# Mutating a helical minibinder against trans-L-3-hydroxyproline dehydratase

The binder covers a patch of β-strands and neighboring loops on trans-L-3-hydroxyproline dehydratase, where nonpolar side chains lie among polar and charged ones. The binding changes described here come from a model's assessment of each variant's interface, so structures and outcomes alike are computed, not measured.

Target sequence: MVNQDAFWVQTEDWHTAGEPFRIVSDLPPHCTTTGTTVWDRRLNIVNQPDHPLDLLRQSLCHEPRGHADMYGGFIVPPNDSGAHFGVLFWHRDGFSTACGHGTIALGRYAVAKGLVDSVQDGTVKVVIDVPSGRVAAEVNLEAGKVAHVDFVNVLSYQYAKDLSLTIRKANSEELQIAVDLSWGGAGCASVDARQVGLAIDPANARQFIDMARLIKAEIGTRGDHAGTTLYTVSFFETLSDNEETIEQKNVVVYAEGAIDRSPCGSGTSARVAVLLAQGKLHGKKKLIHHSIIGTTFEASIVSLQQDEGSEYPSCIPKVRGNAFLTGRHSFFIDPNDPTYPGFFFE

Starting binder, 88 residues: MEERKEFLQEMRRLLDEFYFALYLLDDDDDDGSEEFRRLIRIMFRMYQKFVRNYPDMSDEEFQEVRREFRELYQEVREAFEEERRRRE

The predicted pose of the binder on its target:
Amino acid sequence: MVNQDAFWVQTEDWHTAGEPFRIVSDLPPHCTTTGTTVWDRRLNIVNQPDHPLDLLRQSLCHEPRGHADMYGGFIVPPNDSGAHFGVLFWHRDGFSTACGHGTIALGRYAVAKGLVDSVQDGTVKVVIDVPSGRVAAEVNLEAGKVAHVDFVNVLSYQYAKDLSLTIRKANSEELQIAVDLSWGGAGCASVDARQVGLAIDPANARQFIDMARLIKAEIGTRGDHAGTTLYTVSFFETLSDNEETIEQKNVVVYAEGAIDRSPCGSGTSARVAVLLAQGKLHGKKKLIHHSIIGTTFEASIVSLQQDEGSEYPSCIPKVRGNAFLTGRHSFFIDPNDPTYPGFFFE
Amino acid sequence: MEERKEFLQEMRRLLDEFYFALYLLDDDDDDGSEEFRRLIRIMFRMYQKFVRNYPDMSDEEFQEVRREFRELYQEVREAFEEERRRRE
């Protein structure tokens, strides 16, 4: 007789530039979903209270097995033979539709697990169905070892320039700043960190969170784009600018006030869009984009689009990073555990 | 108003699908890729116009724009699928 209440789940944990990605490839037998596409499967999960996959997400994402900033994915069948596999991305609040750092991790994961044919030298395209569509991780190998992973992002562009804001601090002091608004998969406000008097350093993380909340509130609905509200505030500093590269450090505050440990895929794409609009990024020139913890993405433009009547050019950016395995886990999940399915403080 | 915001999200998702499909076709080598790029730009211009106008357009105008966009999407999607089969 087998007890169906408690079960084991295997994970393989990775990180991309410091941002975690927990992978489950072998779902427990009771953790099933219906739907012919990854999009439909996501909808069926989010529309069903206490769906087994949502309970599994909570168990793996929240304490005690995860934390409030944990991210992961369930490997699922692809929509058709045109992709190698599908993925349901998840985080603390549910199932997301896209994840740049997760796509980079999955690219390297797929090569490591033999889910795609590898090479000694050259690029392997790992094609993945995610809820928002079909994407690829381009895994570059040199002498049989992964040198980097490229993620081709969505069409990115600036949608407002020099938006003037008056920020009232807690001490009633007023600060005048200007921000740019751009799209890199989500709406992003770009802020020169010198305007807020903060160096981009982990020691200032709380101050960036507090400032970002004030800025986002002041922007309000002016930040709305593509039927969504402004998602991120990015603070940047320019480190160098020459003919081949522009090098910037940034910190992205997203959602309710979390800091991305990576340079942020959507934030990097949004930054590329602003630099493009300013004429500072062109041709083969690259952005070297540093995170608050000192990891980097490289970004370049794969295609450029300037439509007649458009105020700003658009581009398809490519974001280059890498991912590294952090561990493998056998987690035991018992629905009779008083902490089931998980918890977090917020 | 909520229906129009949902359509904005739909337009973004459908356009992103085509930009990625175009990237996969290796458009440097094919006149067909140039035609797909042109059609996608038409769809993008429809999106930009809708972004500017959606709060103030009539319900009749909204339904017509939505119908036209979805019809063009289906035509372009079918063309992409035929091209993919041809290359296999």

At the outset, the binder's first helix lays Asp16, Tyr19, Phe20 and Tyr23 across the strands and the target's Val154 and Leu155. Earlier in that helix, Leu8, Gln9 and Arg12 meet the target loop around Ala226. The second helix contributes Phe44, Arg45, Tyr47 and Gln48. Each mutant is made from the best design so far and compared with it.

## 1. Leucine 24 to methionine, arginine 45 to asparagine, tyrosine 47 to tryptophan

Predicted affinity decreases with these three mutations. Met24 rests more fully against the target's Lys125 than leucine does, but the second helix gives up polar contacts. Asn45, shorter and neutral, cannot keep arginine's salt bridge to the target's Asp307. Trp47 lies against the target's Tyr157 without tyrosine's hydrogen bonds to that residue and His225. The losses plausibly outweigh the added packing, and the starting design stays.

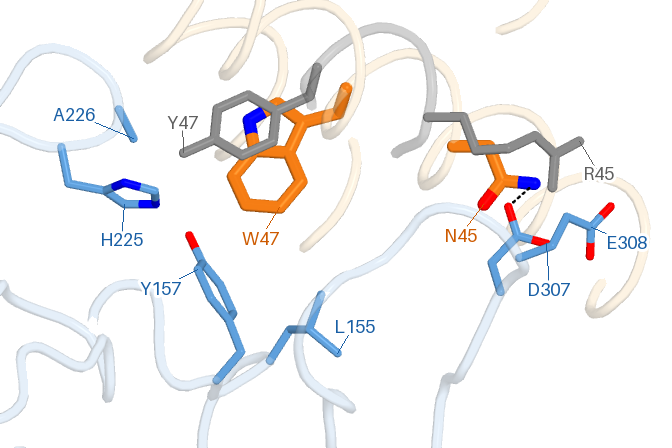
Tyrosine 47 to tryptophan and arginine 45 to asparagine, with old side chains gray, new ones orange, and target residues, including Tyr157, His225 and Asp307, blue. Throughout, dashed lines are the polar contacts of just the one model drawn; some don't hold up in repeat predictions, and the text doesn't count them.

## 2. Aspartate 16 to alanine

This single mutation in the first helix is computed to be strongly unfavorable. Asp16 sits against the target's Val154, and with alanine there the binder cannot be placed reliably. One packing contact hardly explains so large an effect.

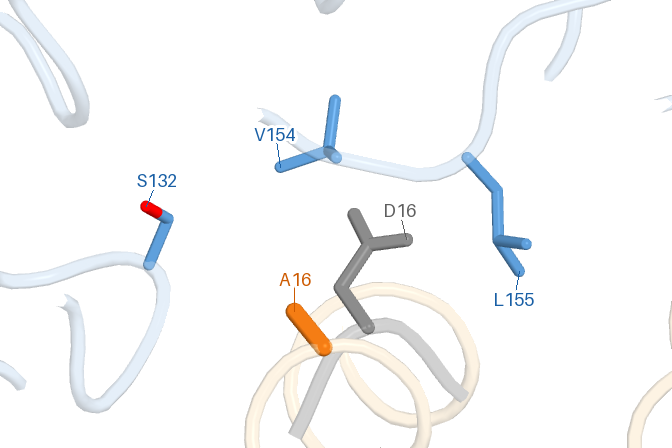
Aspartate 16 to alanine, beside the target's Ser132, Val154 and Leu155.

## 3. Tyrosine 19 to glutamine, leucine 25 to tyrosine, glutamine 48 to phenylalanine

Predicted affinity is far lower for this mutant, and its binding mode is uncertain. Tyr19 normally covers the target's Leu155 and Ile316 and hydrogen-bonds to Gln305, and glutamine offers much less nonpolar surface. Phenylalanine at 48 cannot make glutamine's hydrogen bond to the target's Ser310, while Leu25 has no consistent contact to lose. The three effects cannot be separated here.

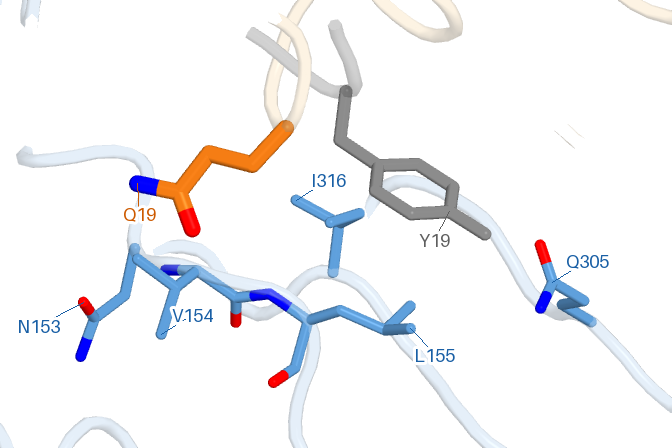
Tyrosine 19 to glutamine, superimposed on the earlier design's pose, near the target's Leu155, Gln305 and Ile316.

## 4. Aspartate 16 to tryptophan, phenylalanine 20 to tryptophan, phenylalanine 44 to methionine

Together these mutations sharply decrease predicted affinity. Asp16 and Phe20 lie one helical turn apart, facing the target's Val154 and its strand from Arg134 to Ala136, and two tryptophans may be too bulky there. Met44 also removes a ring from the target's Leu155 and Tyr157. No dependable complex emerges in which to check either idea.

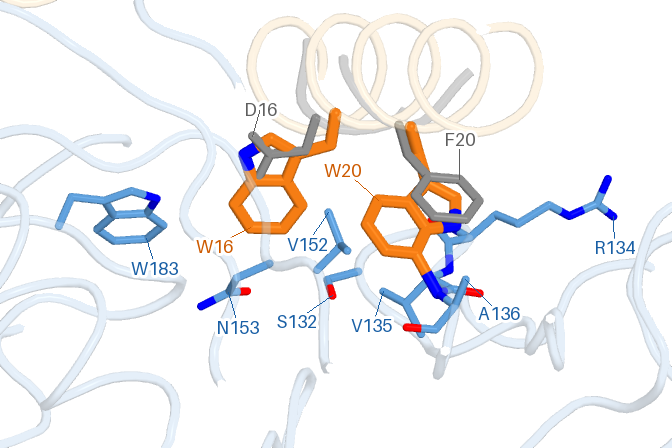
Phenylalanine 20 and aspartate 16 each changed to tryptophan, with the target's Arg134, Val135, Val152 and Trp183.

## 5. Glutamine 9 to tyrosine, tyrosine 23 to arginine, phenylalanine 44 to tyrosine

The combination is computed to be highly unfavorable, leaving the binder's position unresolved. In the starting design, Gln9 hydrogen-bonds to the backbone of the target's Gly227. Tyr23 bonds to the target's Glu138 while covering Val152 and Val302. Arginine could in principle pair with the glutamate, but probably suits the valines poorly. The mutations at 9 and 44 may also contribute.

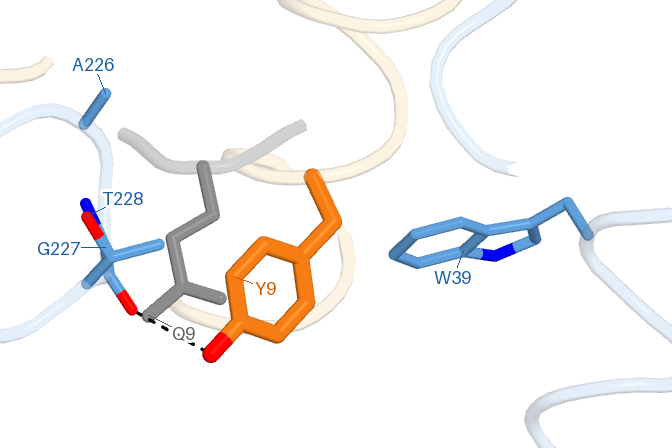
Glutamine 9 to tyrosine, by the target's Trp39, Ala226, Gly227 and Thr228.

## 6. Tyrosine 19 to glutamine, tyrosine 23 to histidine, tyrosine 47 to phenylalanine

Replacing these three tyrosines lowers predicted affinity a great deal. They hydrogen-bond to the target at Gln305, at Glu138, and at Tyr157 and His225, respectively, and the first two also cover nonpolar side chains. Disturbing all of this at once could explain why the mutant has no trustworthy docking geometry.

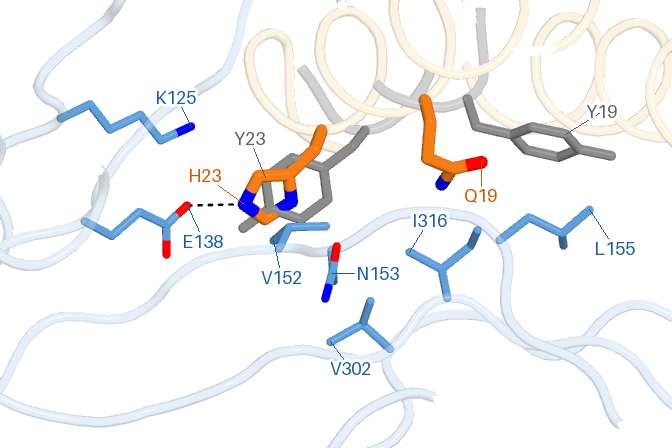
Tyrosine 23 to histidine and tyrosine 19 to glutamine, facing the target's Glu138, Val152, Leu155 and Ile316.

## 7. Aspartate 16 to alanine, tyrosine 19 to leucine, phenylalanine 20 to methionine

Predicted affinity falls steeply, and the new contacts cannot be read with confidence. All three mutations lie on the face of the first helix that meets the target. Alanine 16 alone causes a large drop in mutant 2, so this result says little about leucine 19 or methionine 20.

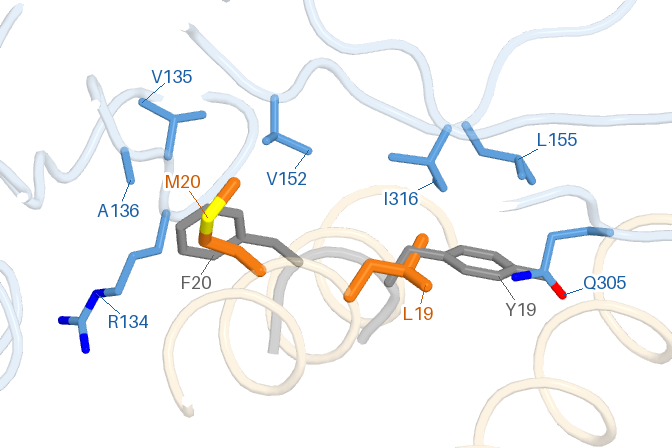
Phenylalanine 20 to methionine and tyrosine 19 to leucine, near the target's Val135, Val152, Leu155 and Ile316.

## 8. Glutamine 48 to phenylalanine

On its own, this second-helix mutation is computed to be very unfavorable. Gln48 hydrogen-bonds to Ser310 in a target loop, whereas the mutant finds no well-defined seat. A bulky nonpolar ring probably fits this polar spot badly, which could be enough to account for mutant 3.

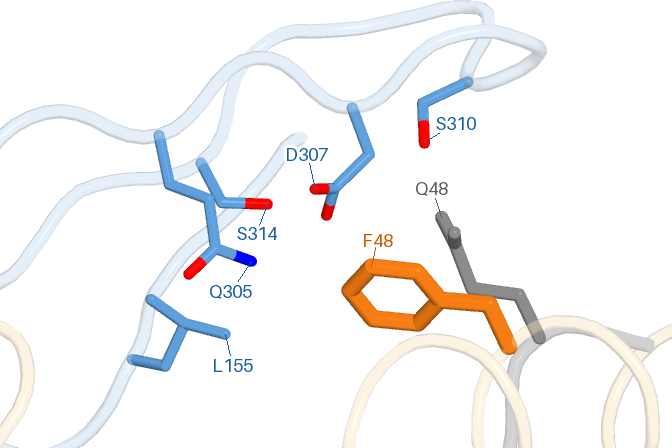
Glutamine 48 to phenylalanine, overlaid on the earlier design's pose, with the target's Asp307, Ser310 and Ser314.

## 9. Phenylalanine 44 to tyrosine

Adding this hydroxyl decreases predicted affinity. Tyr44 keeps contact with the target's Leu155, reaches Gln305 and hydrogen-bonds to Ser314, but leaves Tyr157. Elsewhere, the binder's Tyr47 loses its bond to the target's His225, and the binder's Arg84 approaches the like-charged Arg134 of the target. The new hydrogen bond apparently does not repay these costs.

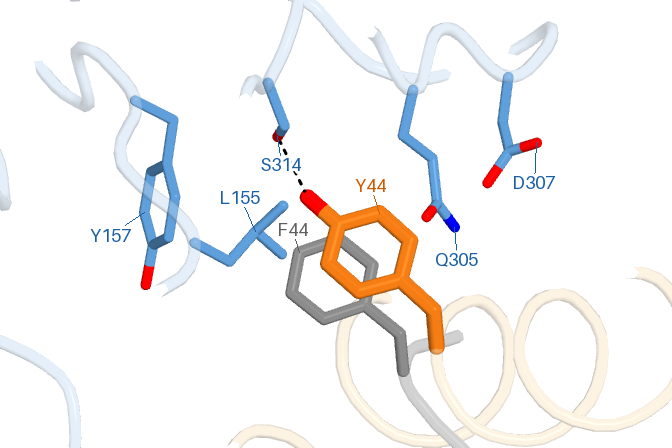
Phenylalanine 44 to tyrosine, among the target's Leu155, Tyr157, Gln305 and Ser314.

## 10. Arginine 41 to glutamate, phenylalanine 44 to isoleucine, tyrosine 47 to tryptophan

Predicted affinity is much lower with this reworked second helix, and no reliable arrangement is found. Arg41 only grazes the target's Gln305 and Asp307, but a glutamate there might repel the aspartate. Ile44 removes an aromatic ring, and Trp47 removes a hydrogen-bonding hydroxyl. Any of these could contribute.

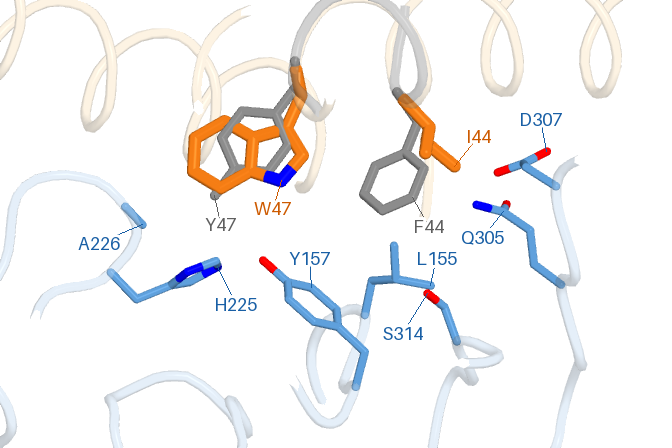
Tyrosine 47 to tryptophan and phenylalanine 44 to isoleucine, placed on the earlier design's pose, beside the target's Leu155, Tyr157 and His225.

## 11. Phenylalanine 20 to leucine

Predicted affinity is essentially unchanged. Leu20 covers the same target residues as phenylalanine, Arg134, Val135 and Ala136, suggesting that this strand does not require an aromatic partner. The starting design remains the best design so far.

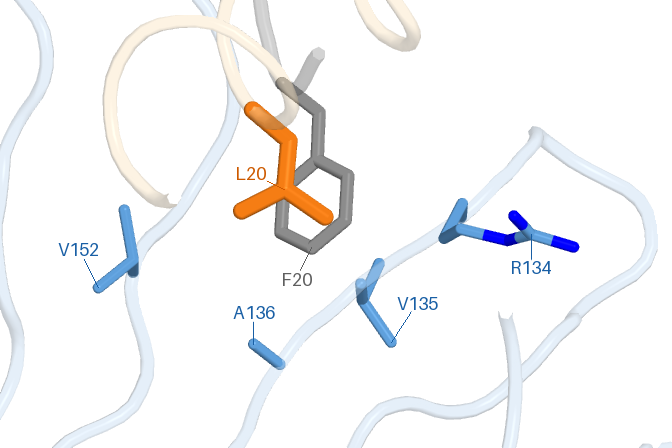
Phenylalanine 20 to leucine, over the target's Arg134, Val135, Ala136 and Val152.

## 12. Leucine 8 to alanine, arginine 12 to serine, phenylalanine 20 to methionine

This set of first-helix mutations is computed to be favorable. Ala8 still touches the target's Ala226, though no longer Gly227. Ser12 gives up arginine's hydrogen bond to the backbone of the target's Leu155 and just brushes Trp183. Flexible Met20 keeps the target's Val135 and trades Arg134 and Ala136 for Val152.

On the second helix, Tyr47 and Val51 now meet the target's Ala226, although Tyr47 loses its bond to His225. Phe44 exchanges the target's Tyr157 for Gln305. Smaller side chains at 8 and 12 may let the helices settle differently, but no single mutation can take the credit. All three are carried forward.

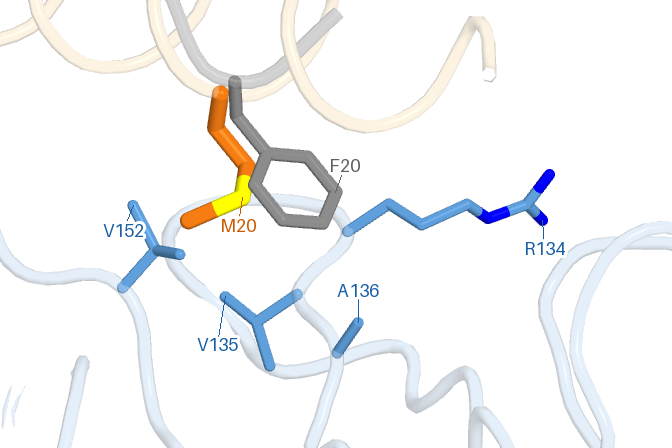
Phenylalanine 20 to methionine, with the target's Arg134, Val135, Ala136 and Val152.

## 13. Phenylalanine 44 to tyrosine

In this new background, the mutation increases predicted affinity. Tyr44 retains the target's Leu155 and Gln305, adds packing against Asp307 and Ser314, and hydrogen-bonds to Ser314. The gain comes even though the binder's Tyr19 and Gln48 lose their hydrogen bonds to the target.

The contrast with mutant 9 is instructive. There, tyrosine costs contacts with the target's Tyr157 and His225. Here those particular contacts are already gone and the ring already lies against Gln305, so the hydroxyl may reach Ser314 at less expense. This mutant becomes the best design so far.

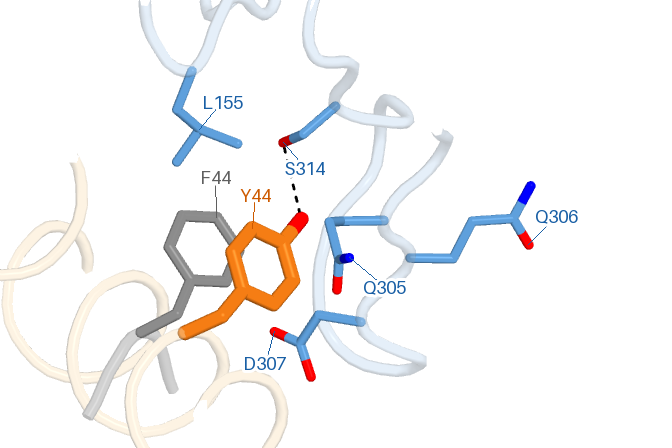
Phenylalanine 44 to tyrosine, next to the target's Leu155, Gln305, Asp307 and Ser314.

## 14. Arginine 13 to tyrosine, tyrosine 44 to leucine, tyrosine 47 to phenylalanine

Predicted affinity is lower after these mutations. Leu44 scarcely reaches the target's Leu155 and Gln305 and cannot bond to Ser314. Phe47 rests on the target's Ala226 but lacks the hydroxyl that bonds to Tyr157. Tyr13 adds only a glancing contact with the target's Thr97, where arginine has no stable partner. The losses at 44 and 47 are the likeliest cause, and nothing is kept.

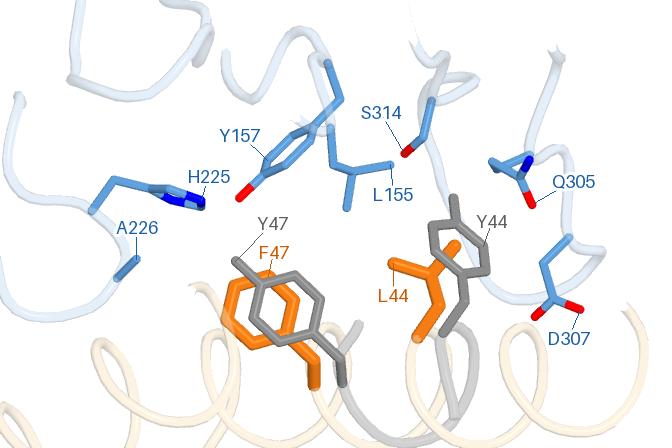
Tyrosine 44 to leucine and tyrosine 47 to phenylalanine, near the target's Leu155, Tyr157, Ala226 and Ser314.

## 15. Aspartate 16 to alanine

The mutation is computed to be unfavorable, though less severely than in mutant 2. In the best design so far, Asp16 both touches the target's Val154 and hydrogen-bonds to the backbone of Leu155. Alanine preserves the packing but not the bond, which probably explains the decrease. Aspartate stays.

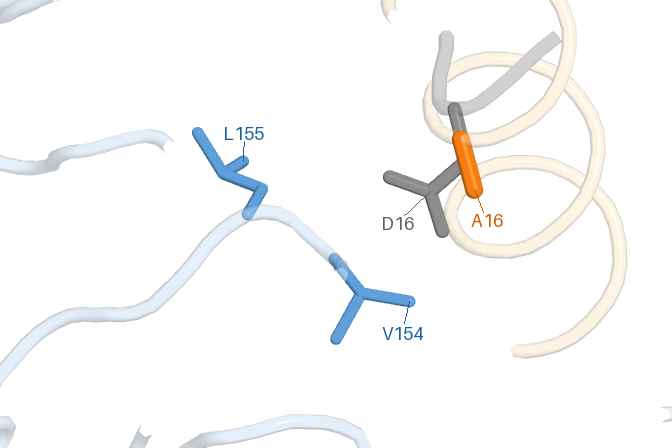
Aspartate 16 to alanine, against the target's Val154 and Leu155.

## What this target wants from a binder

The best design overall is mutant 13, with far higher predicted affinity than the start and a confidently modelled interface. It carries leucine 8 to alanine, arginine 12 to serine, phenylalanine 20 to methionine and phenylalanine 44 to tyrosine.

Final sequence: MEERKEFAQEMSRLLDEFYMALYLLDDDDDDGSEEFRRLIRIMYRMYQKFVRNYPDMSDEEFQEVRREFRELYQEVREAFEEERRRRE

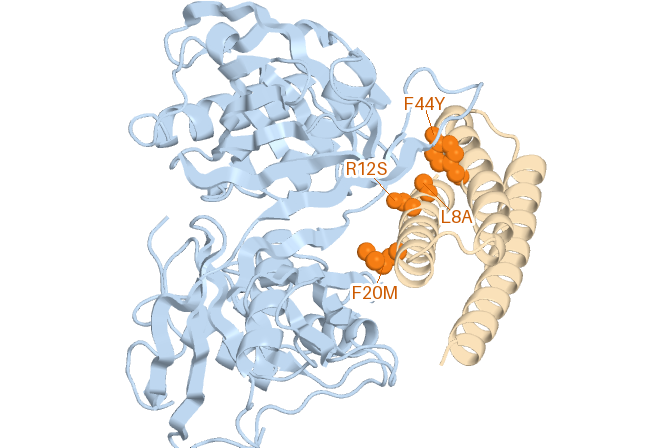
The final complex, with the target pale blue, the binder pale orange, and side chains that differ from the start as orange spheres.

On the first helix, the predictions favor aspartate at 16, able to bond to the backbone of the target's Leu155, and a medium-sized nonpolar residue at 20, over the target's Val135. They also favor keeping Tyr19 against the target's Leu155 and Ile316, Tyr23 against Glu138 and the nearby valines, and Gln9 at Gly227, though these three are only ever changed alongside others. Small residues at 8 and 12 are favored as a package with Met20.

On the second helix, the preferred residues are tyrosines at 44 and 47, bonding to the target's Ser314 and Tyr157. Tyr44 helps only once the first-helix mutations are present, so a rejected mutation can deserve another look after the interface shifts.

The predictions argue against alanine at 16 and, at least in the starting background, phenylalanine at 48. With less certainty, they also discourage crowding the interface with tryptophans or replacing several of its tyrosines at once.